# Minibinder design against a secoisolariciresinol dehydrogenase-like protein

The target was a secoisolariciresinol dehydrogenase-like protein from rosids, possibly a single domain of it.

Target sequence: MIMLEGKVAIITGGASGVGESTGRLFIRHDAKVIIADIQDTLGLALCEELGSDQDNLSYVHCDVTQEPDVQNVVDTAISRAMIPARRGCILFTASVYSVTSGNLSYPYTTSKHAVVGLAKNLSVELGQNGIRVNYVSPFMMATPLNMKCTGMERKRVVEVASMAAVLKGTVLEPEDVADAALYLASDESKYVNGVNLVVDGGYSVTNPTLPTVLRSYMSDQ

The starting binder had 88 residues: GKTLKELKAARANGDVGDVEPVIVSNDPDENADDDDDKTPAEVIAAANANAAATIRIIILFLEVEFGDDPDDPTLIYLKKLLKSLESA

The two are predicted to dock like this:
């Protein structure tokens, strides 16, 4: 069983969506977790739900554009038994739009491709210090961001994702992405560095249009 | 949960592995409060800011361990990268 005992996880964007699911899973696997977000109500509620009277979970208000907020996140980690070491790992949440063209706005797709480039460069440089850098690229799922961006309610997002999916019979959920994060954060992945772990049920492997069109013509005989 | 002192002692004795940071960087654009009116430049700026925050966290952790060593090649690299991201 993968465990994160002895690790302190700082999760930016951790009050909702994939970040929230990752924090919940990491706590169950014995990590100490700091949730860094601007959504104070959600972040504090998460801490209350998961047992704020333990030393293993904190919420810190952090606007990532504000250096003092970022410093406060680090200070909090240290005060909660962080032991500095030249080891660790970084996990970026990218998107399938880091691998393929997207149906979202072009700036989103551009930014997700840029994350891949950054993660590759960091993995090589930080690897010299025993710091691994990986990224997870998920398929469409019903997160608050996706519902807001598409204007679709949760049910419709699930229906669209199911129709577009290669892998049938299941739907991607934030918890599935958290499972990928758990592996990449763990010692079980100690030699995994610079990898885009695509969690998309095969969506980015190929365009199914050609097989569909070929089948249509072959059935005319 | 073990205290910091107990963890350091256990690590020195070889009873546990190193205590290490895990940074999980979620793009702020995935938060529920994001505005769908963002311009292309604003989306790129938000991604750069998130990357910069992640790198700043790493720098701060390394400085706790080593101090602010001006000759550390990893700190030099990270600080140059951070400057580049903040000026983009």

The site combined target strands around Ile10 and Leu91, flanking helices, and a loop from Met82 to Arg87. The binder's only strand paired with both target strands, while its three helices packed against the surrounding surface. Nothing was measured experimentally: all structures and binding effects were computational predictions. Each design was built on, and compared with, the best so far, called the incumbent.

## Helix 2 and the binder's loops

With Val43→Trp/Asp72→Trp, predicted affinity was essentially unchanged. In helix 2, Val43 had packed against target Pro107, whereas tryptophan reached target Leu145 and Cys149. The new loop residue Trp72 only grazed target Asn129. The added bulk mostly exchanged one contact patch for another, and the starting design remained the incumbent.

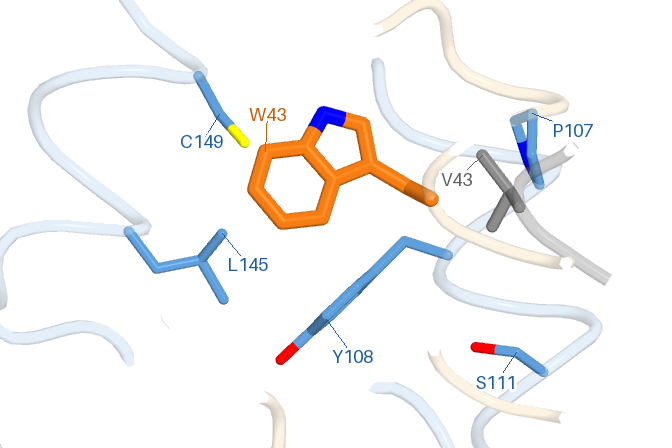
Val43→Trp near target Pro107, Leu145 and Cys149, with the old side chain gray, the new one orange and target residues blue. Throughout, dashed lines are the polar contacts of just the one model drawn; some don't hold up in repeat predictions, and the text doesn't count them.

Asp35→Asn/Ala53→Leu/Leu62→Ala was predicted to destabilize the complex and was dropped. Loop position 35 and helix 2 position 62 lacked steady target contacts before and after. Leu53 kept alanine's contact with target Val64 and added Val70, which binder Ile57 lost. Leucine may have crowded its neighbor, although its effect was not isolated.

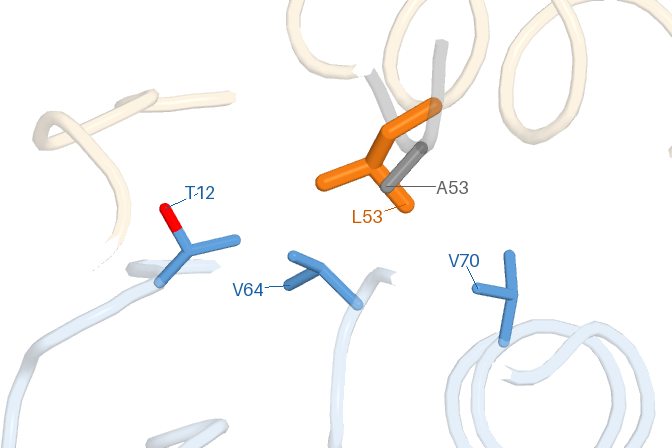
Ala53→Leu beside target Thr12, Val64 and Val70.

Asp33→Glu left the modelled interface about as good as before. Neither acidic side chain made a steady target contact from this loop, so the extra methylene apparently mattered little. The incumbent stayed.

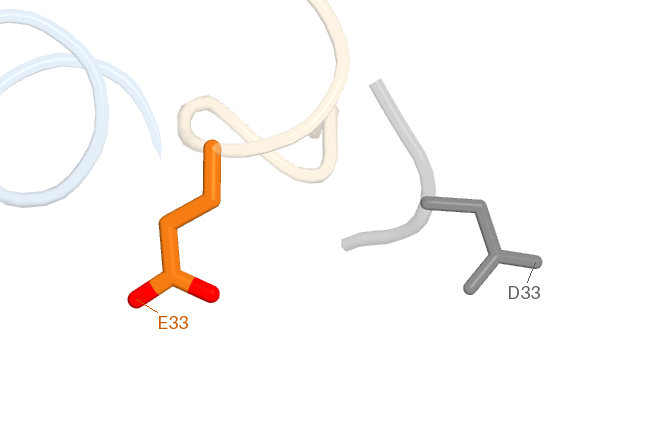
Asp33→Glu, with the old binder overlaid on the new pose and no target residue near enough to draw.

Val19→Ile/Asp29→Asn/Leu78→Gly was inferior by the score and was discarded. Previously, the binder's loop residues Val19 and Asp29 had respectively packed on target Ile83 and brushed Leu145, while Leu78 in helix 3 lay against target Leu126. The variant could not be placed reliably, so its contacts were unknown. Glycine removes hydrophobic surface and tends to weaken helices, making it a plausible but unproven cause.

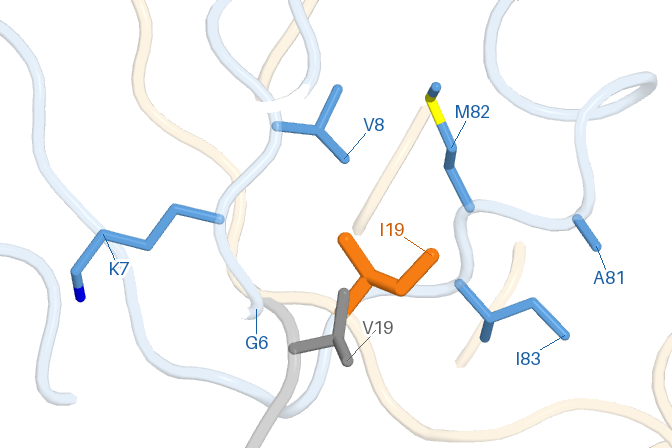
Val19→Ile near target Val8, Ala81 and Ile83.

## The binder's N-terminal region and strand

For Lys2→Pro, predicted affinity held level, and the substitution was not kept. Lysine, near the binder's terminus, had no steady partner, and proline only skimmed target Ser79. A backbone hydrogen bond appeared between binder Val19 and target Ile83, without evident benefit.

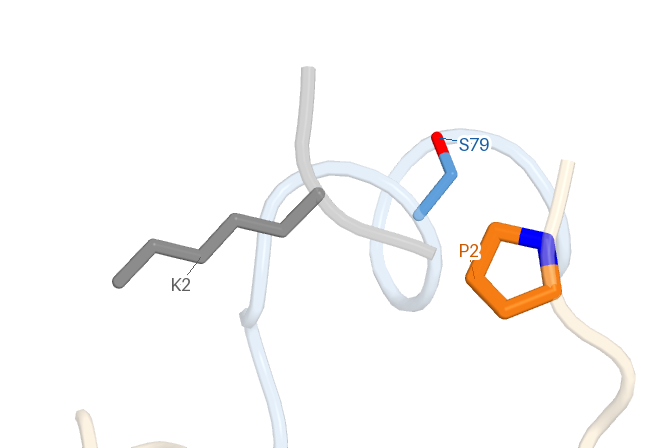
Lys2→Pro near target Ser79, with the old binder overlaid on the new pose.

Lys2→Pro/Val19→Ala/Glu65→Trp was predicted to stabilize the complex and became the incumbent. Pro2 now packed on target Met82. Position 19 traded packing on target Ile83 for Ala81 and formed a backbone hydrogen bond with target Ala85. In helix 2, Glu65 had simply rested on that alanine; tryptophan covered target Pro84, Ala85 and Arg86 and hydrogen-bonded to the loop's backbone.

A smaller residue at 19 may have let the backbones approach, while the indole offered both a broad surface and a hydrogen-bond donor. Proline alone had been neutral, suggesting that the other substitutions mattered, but their shares were unresolved.

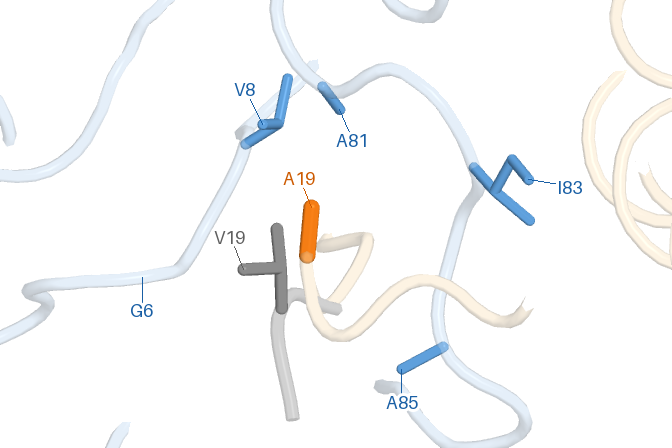
Val19→Ala beside target Ala81, Ile83 and Ala85.

The modelled interface deteriorated with Val24→Gln/Ala53→Leu/Arg56→Tyr, so the incumbent stood. Gln24 preserved the strand pairing and hydrogen-bonded to target Thr22, but lost valine's packing on target Phe26. In helix 2, Tyr56 replaced a salt bridge to target Glu67 with a hydrogen bond. Leu53 spread from target Val64 to Thr12, Cys62 and Val70, and binder Ile57 again lost Val70. Burying a polar amide, losing a charge pair and crowding the helix were all possible costs.

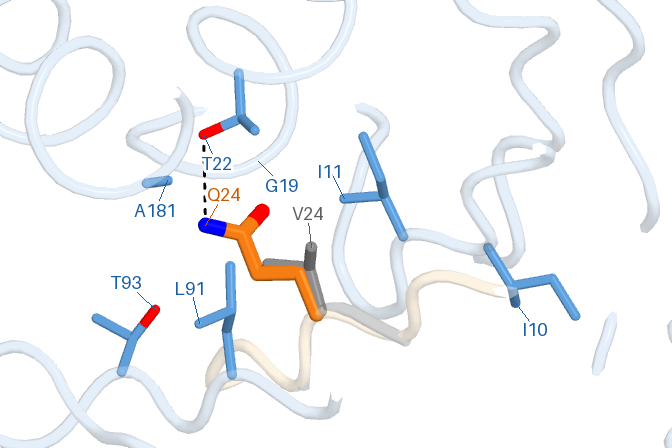
Val24→Gln among target Ile11, Thr22 and Leu91.

## Helix 2 and the acidic loop

Predicted affinity rose with Leu7→Ala/Asp33→Glu/Asn50→Trp, and all three were carried forward. In helix 2, Asn50 had hydrogen-bonded to target Thr12; tryptophan instead packed on target Val115, plausibly filling hydrophobic space. Glu33, previously of no benefit alone, now met target Pro144, and binder Glu30 gained a hydrogen bond to target Tyr108 and a salt bridge to Lys112. In helix 1, Ala7 gave up most of leucine's packing on target Ile78, Met82 and Ile83. No single substitution could be credited.

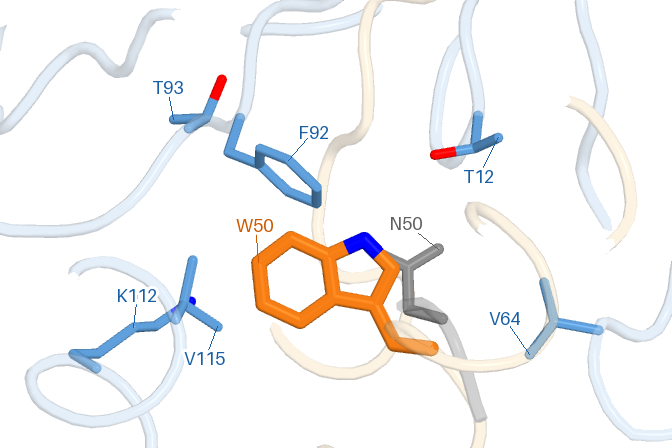
Asn50→Trp among target Thr12, Phe92 and Val115.

Asp29→Ser/Leu62→Phe was superior by the score and became the next incumbent. Ser29, like aspartate, only brushed target Leu145. Leu62 had made glancing contact with target Leu126 and Ile131, whereas phenylalanine packed against target Asn129. The binder's Asp34 also gained a backbone hydrogen bond to target Lys148, though a few contacts elsewhere lapsed. The ring's longer reach could have helped, as could removing a charge from the acidic loop.

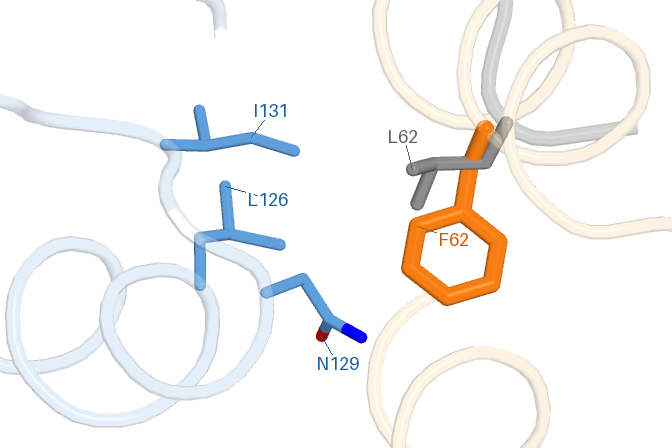
Leu62→Phe beside target Leu126, Asn129 and Ile131.

## The strand and helix 1

Val22→Ile was predicted neither to stabilize nor to destabilize the complex appreciably, and valine stayed. Isoleucine preserved the backbone bonds to target Val8 and Ile10 and the packing on Lys7 and Ala9, while adding target Phe26 and Ala185. Both side chains are β-branched and suit strands, which may explain the tolerance.

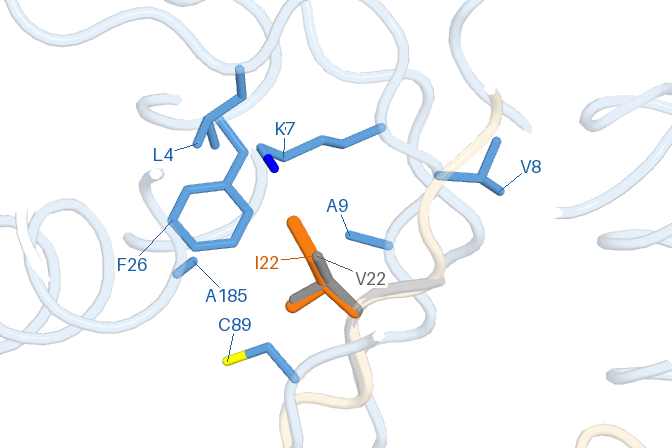
Val22→Ile among target Ala9, Phe26 and Ala185.

With Leu4→Ile/Leu60→Tyr, predicted affinity fell, and the pair was dropped. In helix 1, isoleucine lost leucine's light contact with target Gln71, Asp75 and Ile78. In helix 2, Tyr60 retained packing on target Gln71 and Val74 and added a hydrogen bond to Asp75. Farther away, the binder lost backbone bonds to target Lys148 and packing on Pro107. The local contacts did not clearly explain the decline.

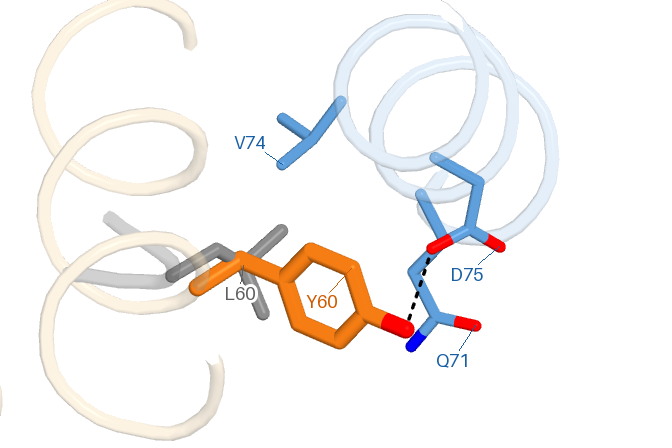
Leu60→Tyr beside target Gln71, Val74 and Asp75.

Leu4→Phe was roughly equivalent by the score and was not adopted. The ring packed on target Val74 and Ile78, more fully than leucine's marginal contact, while binder Pro2 lost target Ser79. Extra packing here evidently brought little net return.

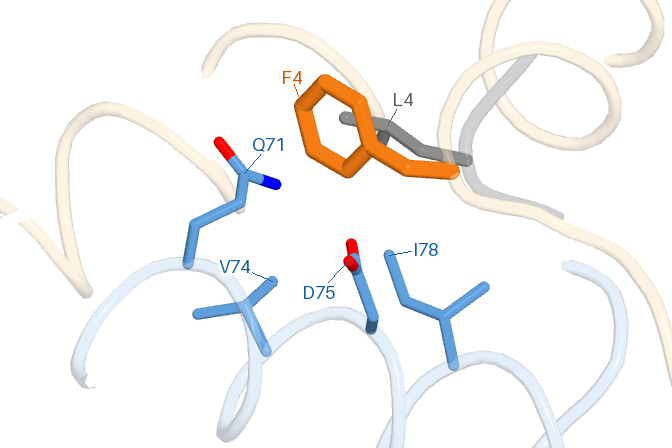
Leu4→Phe near target Val74 and Ile78.

The modelled interface improved with Arg11→Tyr, which became the incumbent. In the preceding incumbent, this helix 1 arginine had no steady target contact. Tyrosine packed on target Ile83 and hydrogen-bonded to the backbone of Pro84 and Arg86, and binder Asp18 gained a backbone bond to target Ile83. Because the substitution came alone, the gain could be assigned to it. The likely reason was that the ring suited the hydrophobic side chain while the hydroxyl satisfied exposed backbone groups.

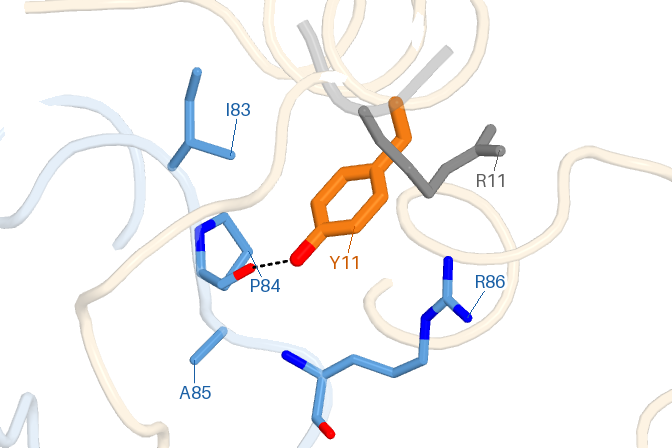
Arg11→Tyr against target Ile83, Pro84, Ala85 and Arg86.

## The core and the adjoining loop

Predicted affinity fell sharply with Val24→Tyr/Ile57→Trp, and neither was kept. Tyr24 maintained the strand pairing but left target Phe26, extending toward Val18, Thr22, Phe92 and Ala181 and hydrogen-bonding to Thr93. In helix 2, Trp57 abandoned isoleucine's contacts with target Ile10 and Val74, kept Val70, and reached Thr12, Cys62 and Val64. Binder Tyr11 also lost its bond to target Arg86. The two rings touched more residues but probably overfilled a closely fitted core.

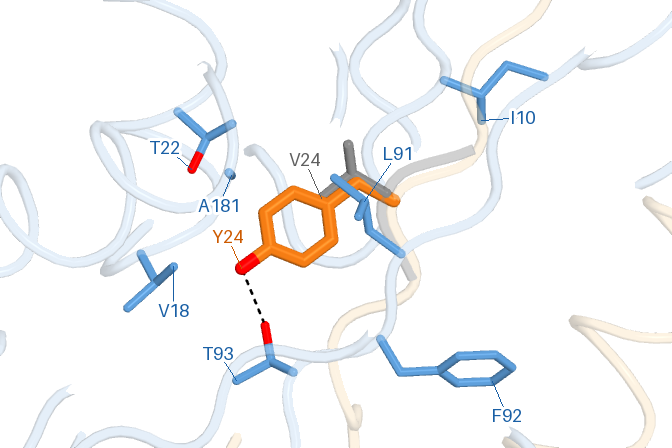
Val24→Tyr among target Val18, Thr22, Thr93 and Ala181.

Pro2→Tyr/Glu30→Trp/Glu33→Phe, all in loops, was predicted to destabilize the complex and was set aside. Tyr2 kept target Met82 and added Ile83 and a backbone bond to Ser79, while Phe33 exchanged target Pro144 for Leu104 and Cys149. Trp30 still packed on target Tyr108 but lost glutamate's hydrogen bond to it, the salt bridge to Lys112 and a backbone bond to Leu145. Neighboring binder residues lost bonds to target Ser16 and Lys148. Hydrophobic contact seemingly could not replace this polar network.

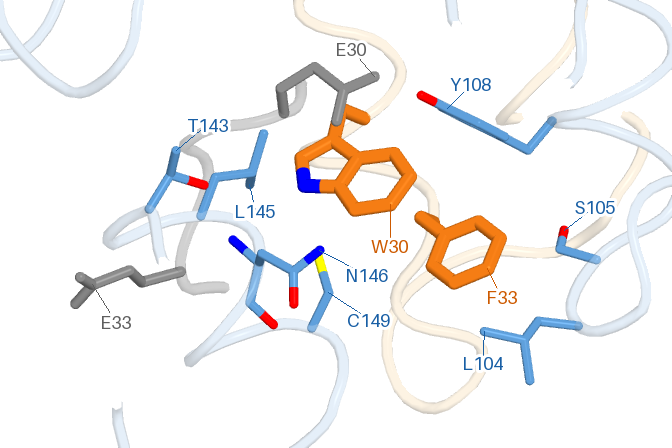
Glu30→Trp/Glu33→Phe near target Leu104, Tyr108, Leu145 and Cys149.

## The interface as a whole

The best design was the incumbent established by Arg11→Tyr: GPTLKEAKAAYANGDVGDAEPVIVSNDPSENAEDDDDKTPAEVIAAANAWAAATIRIIILFFEVWFGDDPDDPTLIYLKKLLKSLESA

It also carried Lys2→Pro, Leu7→Ala, Val19→Ala, Asp29→Ser, Asp33→Glu, Asn50→Trp, Leu62→Phe and Glu65→Trp. It was far superior to the start by the score, and its interface was predicted with confidence.

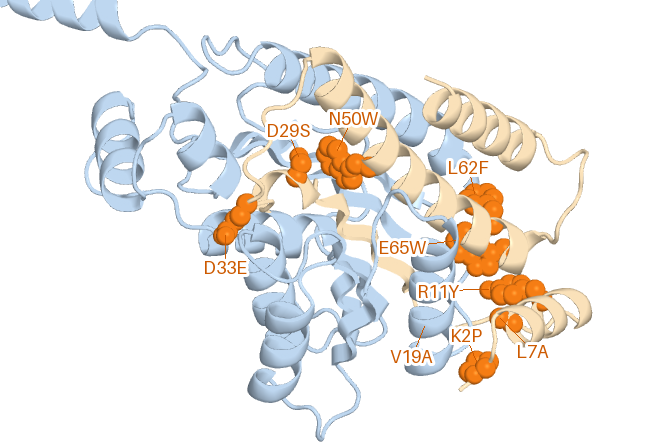
The final complex, with the target pale blue, the binder pale orange and side chains that differ from the start as orange spheres.

The predictions favored a binder strand at positions 20–26, paired with both target strands, with valine or isoleucine at 22 and valine at 24. Beside it, they favored designs retaining compact Ala53 and aliphatic Ile57 and Leu60, with Leu78 against target Leu126.

Aromatic side chains were favored where there appeared to be room: binder Trp50 by target Val115, Phe62 by Asn129, and Tyr11 and Trp65, which both packed and hydrogen-bonded along the target's Ile83–Arg86 loop, accompanied by a small binder residue at 19. Only Tyr11 was tested alone. The preferred designs also kept charge pairs, notably binder Glu30 with target Lys112 and binder Arg56 with target Glu67.

The predictions disfavored combinations that enlarged binder positions 24, 53 or 57, removed those charge pairs, or put glycine at 78. Additional contacts by themselves did not ensure higher predicted affinity.